# A nanobody against the UPF0250 protein NCTC13315_01625

The target, UPF0250 protein NCTC13315_01625 from Legionellaceae: MTDKPLIEFPCDFPIKIIGTYSVTFNQDITAIILKHFPKTDASNISYKQSEHGNYAAITATVYPTCQQELDALYQELTQYPGMKMVL

The starting binder, a nanobody (VHH): QVQLVESGGGLVQAGGSLRLSCAASGFSLSIGTTGWYRQAPGKQRELVAAINDDGDTYYADFVEGRFTISRGNAKNTVYLQMNSLSVEDTAVYYCATEYLDELGSVYYYWGQGTQVTVSS

Predicted starting complex, target first:
């Protein structure tokens, strides 16, 4: 759990994606997730909006088989306008 | 070697305050996103607060304005100031960081945890 700097693949990998709310945020982020991980169970993607409406949060579990797959998702997410955190 | 070390936990009475520290060595916390997580016995680990490379912050709803995350770049340390603590805040608190290197690889590091115990 602690002191493990590398991820063992393949694995179920939960991620939380937080960005500035927009009417298209959920659609765009979901599309990015499914582009990189098309086998993701879309019924398990959850969507929340912050109490004051300033942020949107998406929680998903993806199944990367290598570091390069995970890296590709993170690279696209971090470049999305209004992205704040990918956790 | 990359290392995250939490400190500042302990026993505190309800209504009290603690300041947790997450000191990093081997890389700079300013290039990534650092989060505080907590795990109470028998419960899943949950995100408490996070701060990204730009200094933007996020707090879980249960924080209710009681906690503040901050980063001291000179000491390569992320802090969690916890005020108005209640028994429900009792947990092991972990810091974790992630960053994207120059080659586009994502790295994740977790600390060992520090115990926070709030007595009534």
């Amino acid at each position: 759990m602690t002191d493990k700097p590398l991820i063992e693949f393949p694995c179920d990998f939960p991620i939380k994606i937080i960005g500035t709310y927009s009417v298209t945020f959920n659609q765009d982020i979901t599309a990015i997730i499914l582009k990189h991980f098309p086998k993701t169970d879309a019924s398990n993607i959850s969507y929340k909006q912050s109490e004051h409406g300033n942020y949107a949060a998406i929680t998903a579990t993806v199944y990367p088989t290598c570091q390069q797959e995970l890296d590709a998702l993170y690279q696209e997410l971090t470049q999305y306008p209004g992205m704040k955190m990918v956790l | 070697q990359v290392q995250l070390v939490e400190s500042g936990g302990g026993l505190v009475q309800a209504g009290g305050s603690l300041r947790l520290s997450c000191a990093a060595s081997g890389f700079s916390l300013s290039i990534g996103t650092t989060g505080w997580y907590r795990q109470a016995p028998g419960k899943q680990r949950e995100l408490v607060a996070a701060i990204n490379d730009d200094g933007d912050t996020y707090y879980a709803d249960f924080v209710e304005g009681r906690f503040t995350i901050s980063r001291g770049n000179a000491k390569n340390t992320v802090y969690l100031q916890m005020n108005s603590l209640s028994v429900e805040d009792t947990a092991v608190y972990y810091c974790a960081t992630e960053y994207l290197d120059e080659l586009g690889s994502v790295y994740y590091y977790w600390g060992q945890g520090t115990q926070v115990t709030v007595s009534s």

The site combined a helical face of the target, including Asp71, Tyr74 and Gln75, with strands carrying Phe13, Ile18 and the end of the chain, Lys84 to Leu87. The binder's CDR2 loop lay against Lys84 and Met85, while CDR3 reached from Leu87 across to the helix. Numbering is sequential along each chain and follows no antibody scheme. Every structure and every verdict on binding here came from a computed prediction of the interface, not from measurement.

## CDR2 and CDR3 along the strands and helix

The first design, Gly104Ser, ranked about level with the start and was not kept. The binder's glycine had made a backbone hydrogen bond to target Gln75, whereas serine rested against that residue, apparently an even trade.

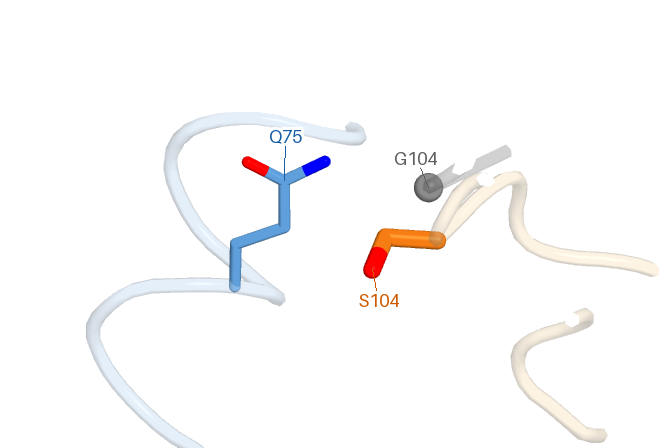
Gly104Ser beside target Gln75, with the old side chain in gray, the new one in orange and the target in blue. The close-ups each come from a single predicted structure, whose polar contacts are dashed; the text goes by what most predictions agree on, which may be fewer bonds.

Asn52Val, in CDR2, was predicted to be harmful. The asparagine had hydrogen-bonded to the backbone of target Lys84 and lain against Met85. The mutant could not be placed reliably, but a valine side chain cannot form that bond, which may explain the loss.

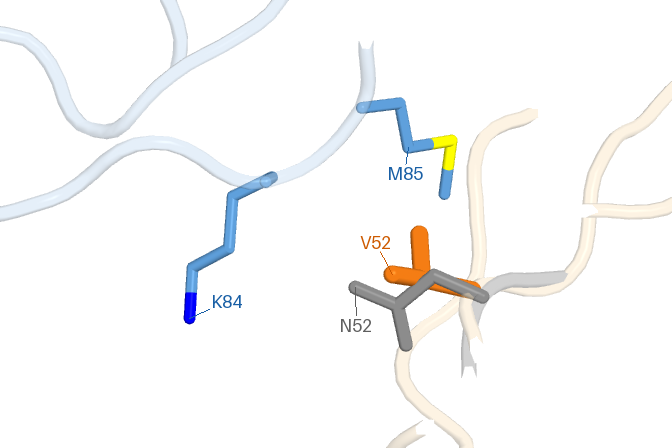
Asn52Val laid onto the earlier design's pose, with target Lys84 and Met85.

With Asn52Asp, predicted binding was also weaker, and the pose was uncertain. Aspartate has nearly the shape of asparagine but lacks its amide NH₂, suggesting that the backbone of target Lys84 needed a hydrogen-bond donor.

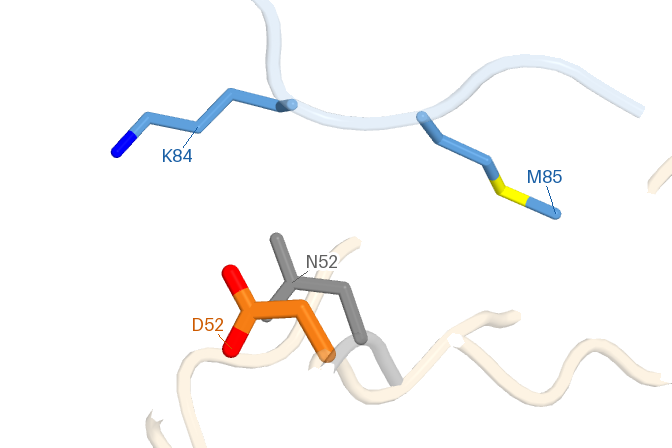
Asn52Asp with target Lys84 and Met85.

Ser105Asp, in CDR3, ranked lower than the start. The serine had only grazed target Asp71. No dependable pose emerged for the mutant, though repulsion between neighboring carboxylates was a plausible cause.

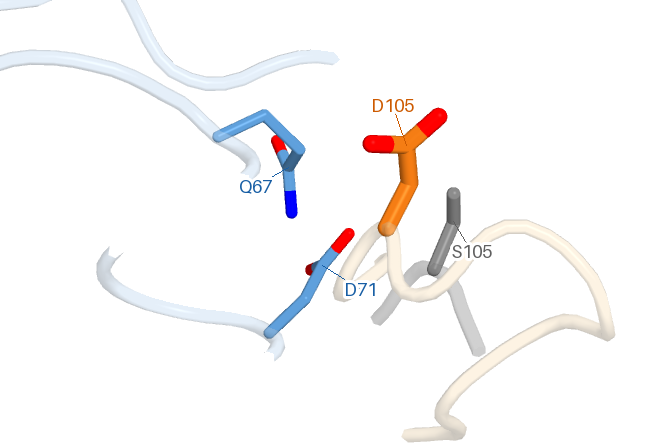
Ser105Asp overlaid on the earlier pose, near target Gln67 and Asp71.

The CDR2 mutation Thr57Val was predicted to be harmless but was not carried forward. Both side chains merely brushed target Tyr55 and Met85, so exchanging a hydroxyl for a methyl probably mattered little to the interface.

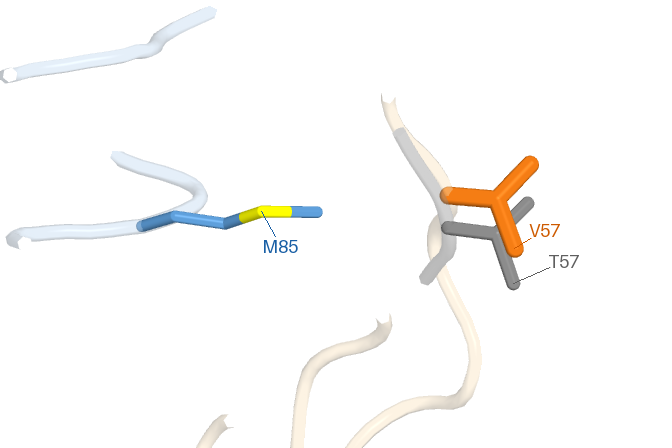
Thr57Val beside target Met85.

Gly104Thr weakened the modelled interaction. Without a trustworthy pose, the fate of the backbone bond to target Gln75 was unknown. Since serine had been tolerated, threonine's extra branch may have crowded the helix or strained the loop.

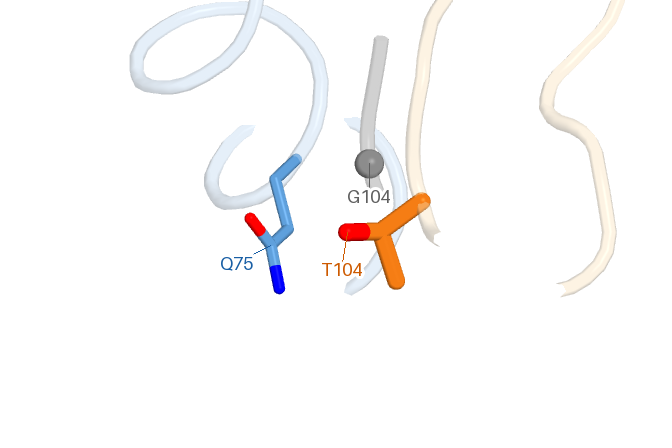
Gly104Thr next to target Gln75.

Asn52Pro was predicted to be damaging, and its placement was unresolved. Proline has no donor to replace asparagine's bond to the backbone of target Lys84, and its ring may also have distorted CDR2 beside Met85.

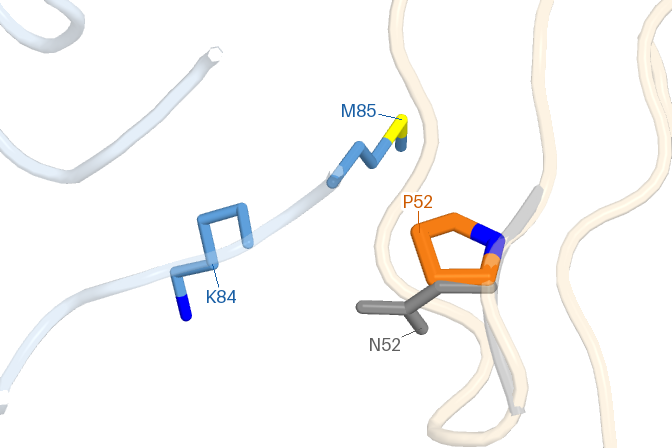
Asn52Pro laid onto the earlier pose, with target Lys84 and Met85.

The design with Tyr108Glu ranked lower. This CDR3 tyrosine had nestled against target Ile7, Phe13 and Tyr74, hydrogen-bonding to the last. The mutant gave no reliable pose, but a carboxylate would probably suit those largely nonpolar neighbors poorly.

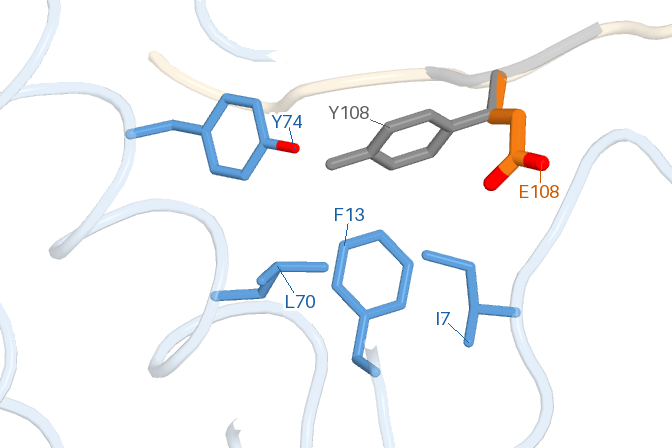
Tyr108Glu overlaid on the earlier pose, among target Ile7, Phe13, Leu70 and Tyr74.

Ser105Arg left predicted binding about unchanged and was not kept. Like serine, arginine hardly reached target Asp71. An opposite charge nearby was thus not enough to produce a salt bridge.

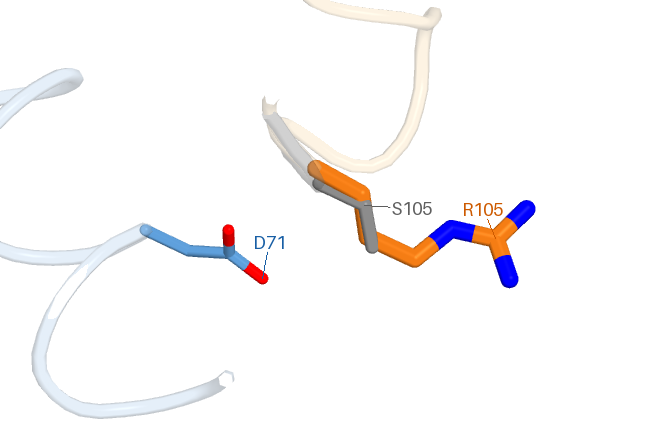
Ser105Arg near target Asp71.

Predicted binding was weaker with Tyr58Pro. The CDR2 tyrosine had covered target Ile18 and Met85, a hydrophobic pair well matched to an aromatic ring. Proline probably gave up that cover and may have disturbed the binder's backbone, although its pose was too uncertain to tell.

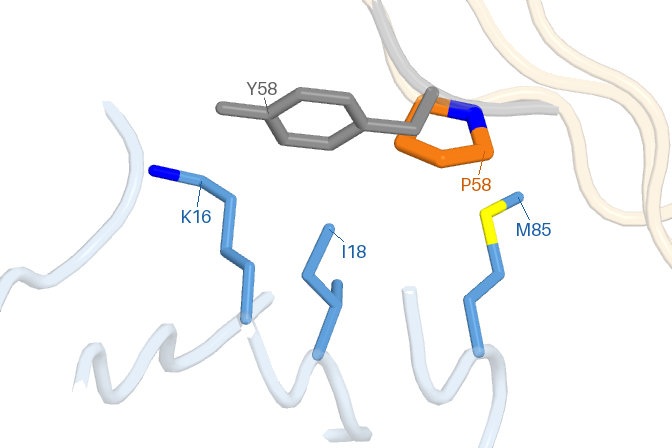
Tyr58Pro laid onto the earlier pose, with target Lys16, Ile18 and Met85.

## Around target Tyr74 and the end of the chain

Glu98Val ranked far higher and replaced the start as the best design so far. The CDR3 glutamate had lain against target Leu87; valine touched both Leu87 and Tyr74, although binder Ala50 lost its own contact with Leu87. The likely benefit was a compact hydrophobic group where a charge had been costly to shield from water.

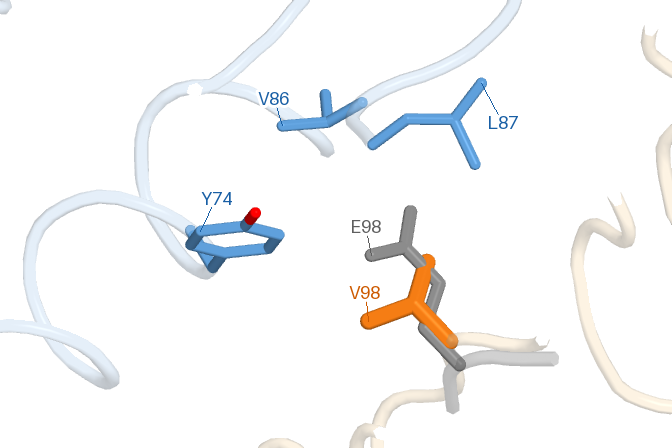
Glu98Val with target Tyr74, Val86 and Leu87.

Added to the Val98 design, Leu100Asp was predicted to be harmful. The CDR3 leucine had skimmed target Tyr74, Gln75 and Thr78, whereas aspartate held no consistent contact, and binder Ala50 parted from target Met85. Even light hydrophobic cover of the helix may have been useful.

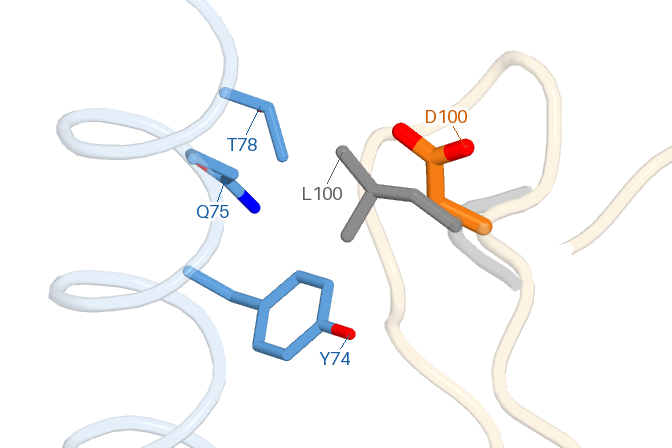
Leu100Asp beside target Tyr74, Gln75 and Thr78.

The modelled interaction got weaker with Val106Arg. The binder's valine had sat against target Asp71 and Tyr74 while its backbone hydrogen-bonded to Gln67 and Asp71. Arginine touched Phe13 and Tyr74, but those bonds were gone, and binder Tyr108 lost contact with target Phe13. The long side chain seemingly dislodged a closely fitted stretch of CDR3.

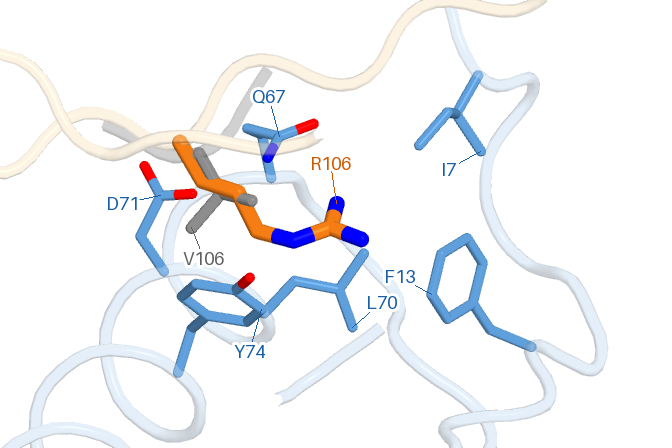
Val106Arg among target Phe13, Gln67, Asp71, Tyr74 and their neighbors.

Asp56Val, in CDR2, ranked below the best design so far. A salt bridge to target Lys84 gave way to contacts with Tyr55 and Met85, and the binder shifted. Its Tyr58 and Trp110 gained contacts with target Lys16 and Leu6, respectively, but its Ala50 left Met85, its Val98 left Leu87, and its Val106 lost the bond to Gln67. The salt bridge may therefore have helped hold the whole binder in register.

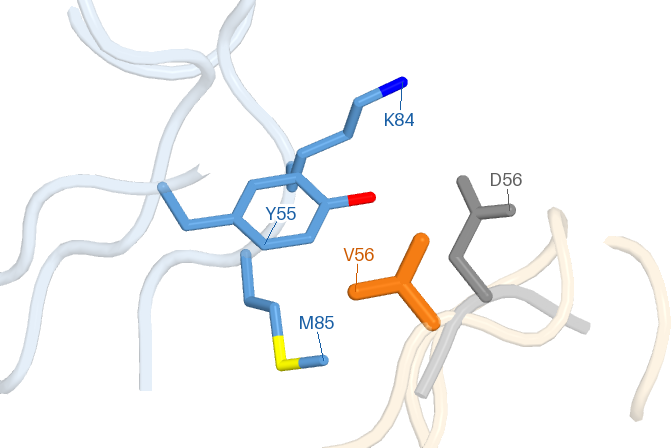
Asp56Val with target Tyr55, Lys84 and Met85.

Val98Trp made predicted binding far weaker. Tryptophan retained target Tyr74, reached Thr78 and Val86, and hydrogen-bonded to the Val86 backbone, but it no longer touched Leu87. Binder Ala50 regained Leu87, while binder Thr33 lost Met85. These contacts alone did not explain so large a drop; the ring may have been too bulky for a space that suited valine.

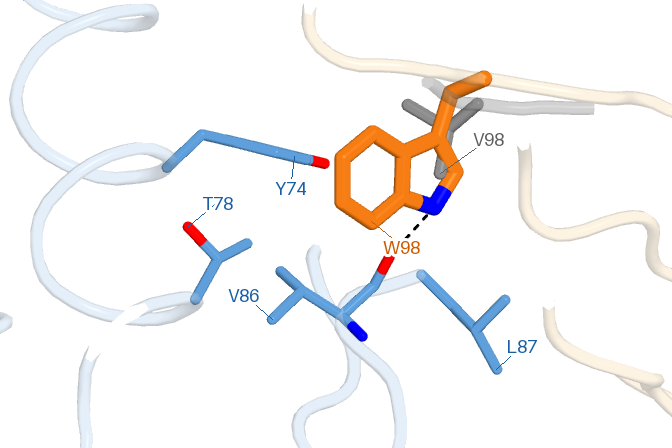
Val98Trp among target Tyr74, Thr78, Val86 and Leu87.

Tyr108Arg was predicted to be advantageous and joined Glu98Val in the best design so far. In the Val98 design, the tyrosine had rested only on target Phe13. Arginine preserved that contact and added hydrogen bonds to the backbones of Pro14 and Leu87, while binder Asp101 gained a salt bridge to target Lys4. Arginine's hydrocarbon stem and donor-rich tip probably suited a nonpolar patch bordered by backbone oxygens, to which glutamate could not have donated.

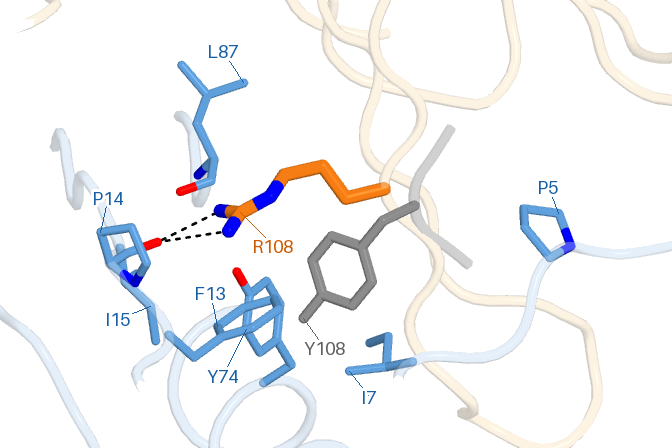
Tyr108Arg with target Phe13, Pro14, Leu87 and surrounding residues.

## The flanks at target Asp71 and Lys84

Ser105Thr ranked higher and was carried forward with Val98 and Arg108. By this stage the binder's serine had been hydrogen-bonding to target Asp71. Threonine instead fitted against Gln67 and Asp71, and the bridge from binder Asp101 to target Lys4 disappeared. The added methyl may have improved the fit enough to outweigh both lost polar contacts.

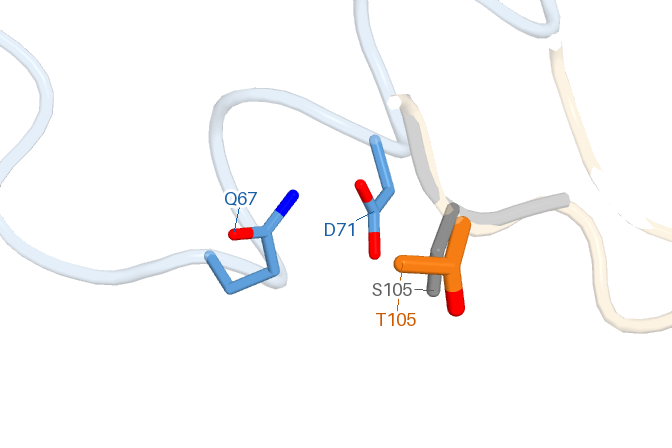
Ser105Thr beside target Gln67 and Asp71.

On that background, Asn52Arg was predicted to be tolerated, and the best design so far kept asparagine. Arginine reproduced the bond to the target Lys84 backbone and the contact with Met85, while binder Asp61 gained a hydrogen bond to the backbone of target Glu51. Unlike valine, aspartate and proline, both residues have side-chain donors, which was plausibly what this position required.

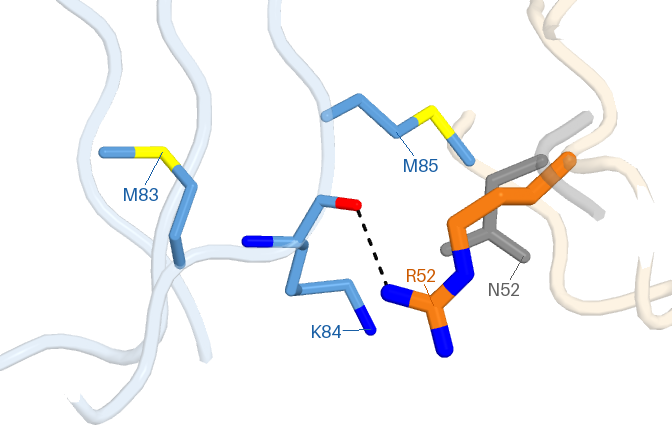
Asn52Arg with target Met83, Lys84 and Met85.

Thr105Tyr weakened the modelled interaction. Threonine had touched target Gln67 and Asp71, whereas tyrosine met only Asp71. Its large ring presumably could not tuck against the helix as closely.

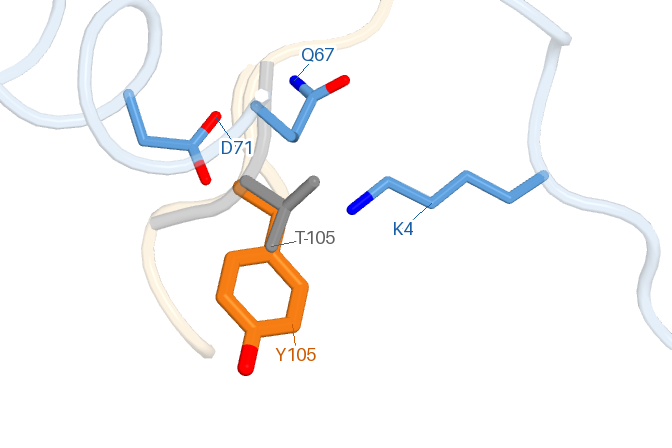
Thr105Tyr near target Lys4, Gln67 and Asp71.

## The whole interface

The best design overall was Glu98Val/Ser105Thr/Tyr108Arg. It ranked far higher than the start, and its interface was predicted with confidence.

Its sequence: QVQLVESGGGLVQAGGSLRLSCAASGFSLSIGTTGWYRQAPGKQRELVAAINDDGDTYYADFVEGRFTISRGNAKNTVYLQMNSLSVEDTAVYYCATVYLDELGTVYRYWGQGTQVTVSS

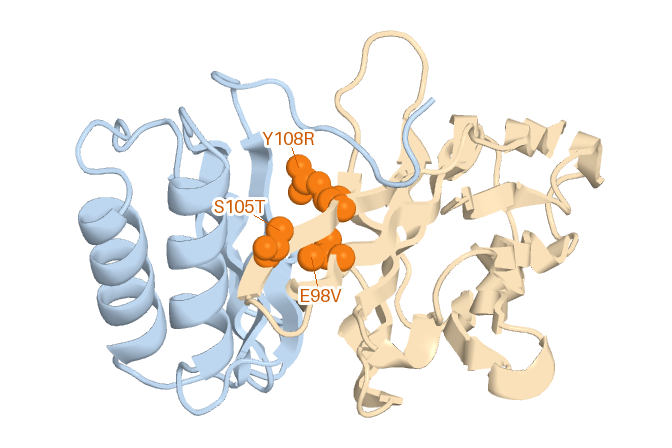
The final complex, with the target in pale blue, the binder in pale orange and the side chains of Glu98Val/Ser105Thr/Tyr108Arg as orange spheres.

Against this target, the predictions favored a closely fitted CDR3. That meant a compact hydrophobic residue at binder position 98 against target Tyr74 and Leu87, threonine at 105 against Gln67 and Asp71, and arginine at 108 to lie on Phe13 and bond to the target's backbone. They also favored keeping binder Leu100, a very small residue at 104, and Val106 with its backbone bonds to the helix. In CDR2, they favored a hydrogen-bond donor at 52 and an acid at 56, both facing target Lys84, and tyrosine at 58 over Ile18 and Met85.

The predictions argued against acidic side chains at binder positions 52, 98, 100, 105 and 108, valine at 52 or 56, and proline at 52 or 58. They also disfavored extra bulk where the fit already appeared close, as with tryptophan at 98, threonine at 104, tyrosine at 105 and arginine at 106.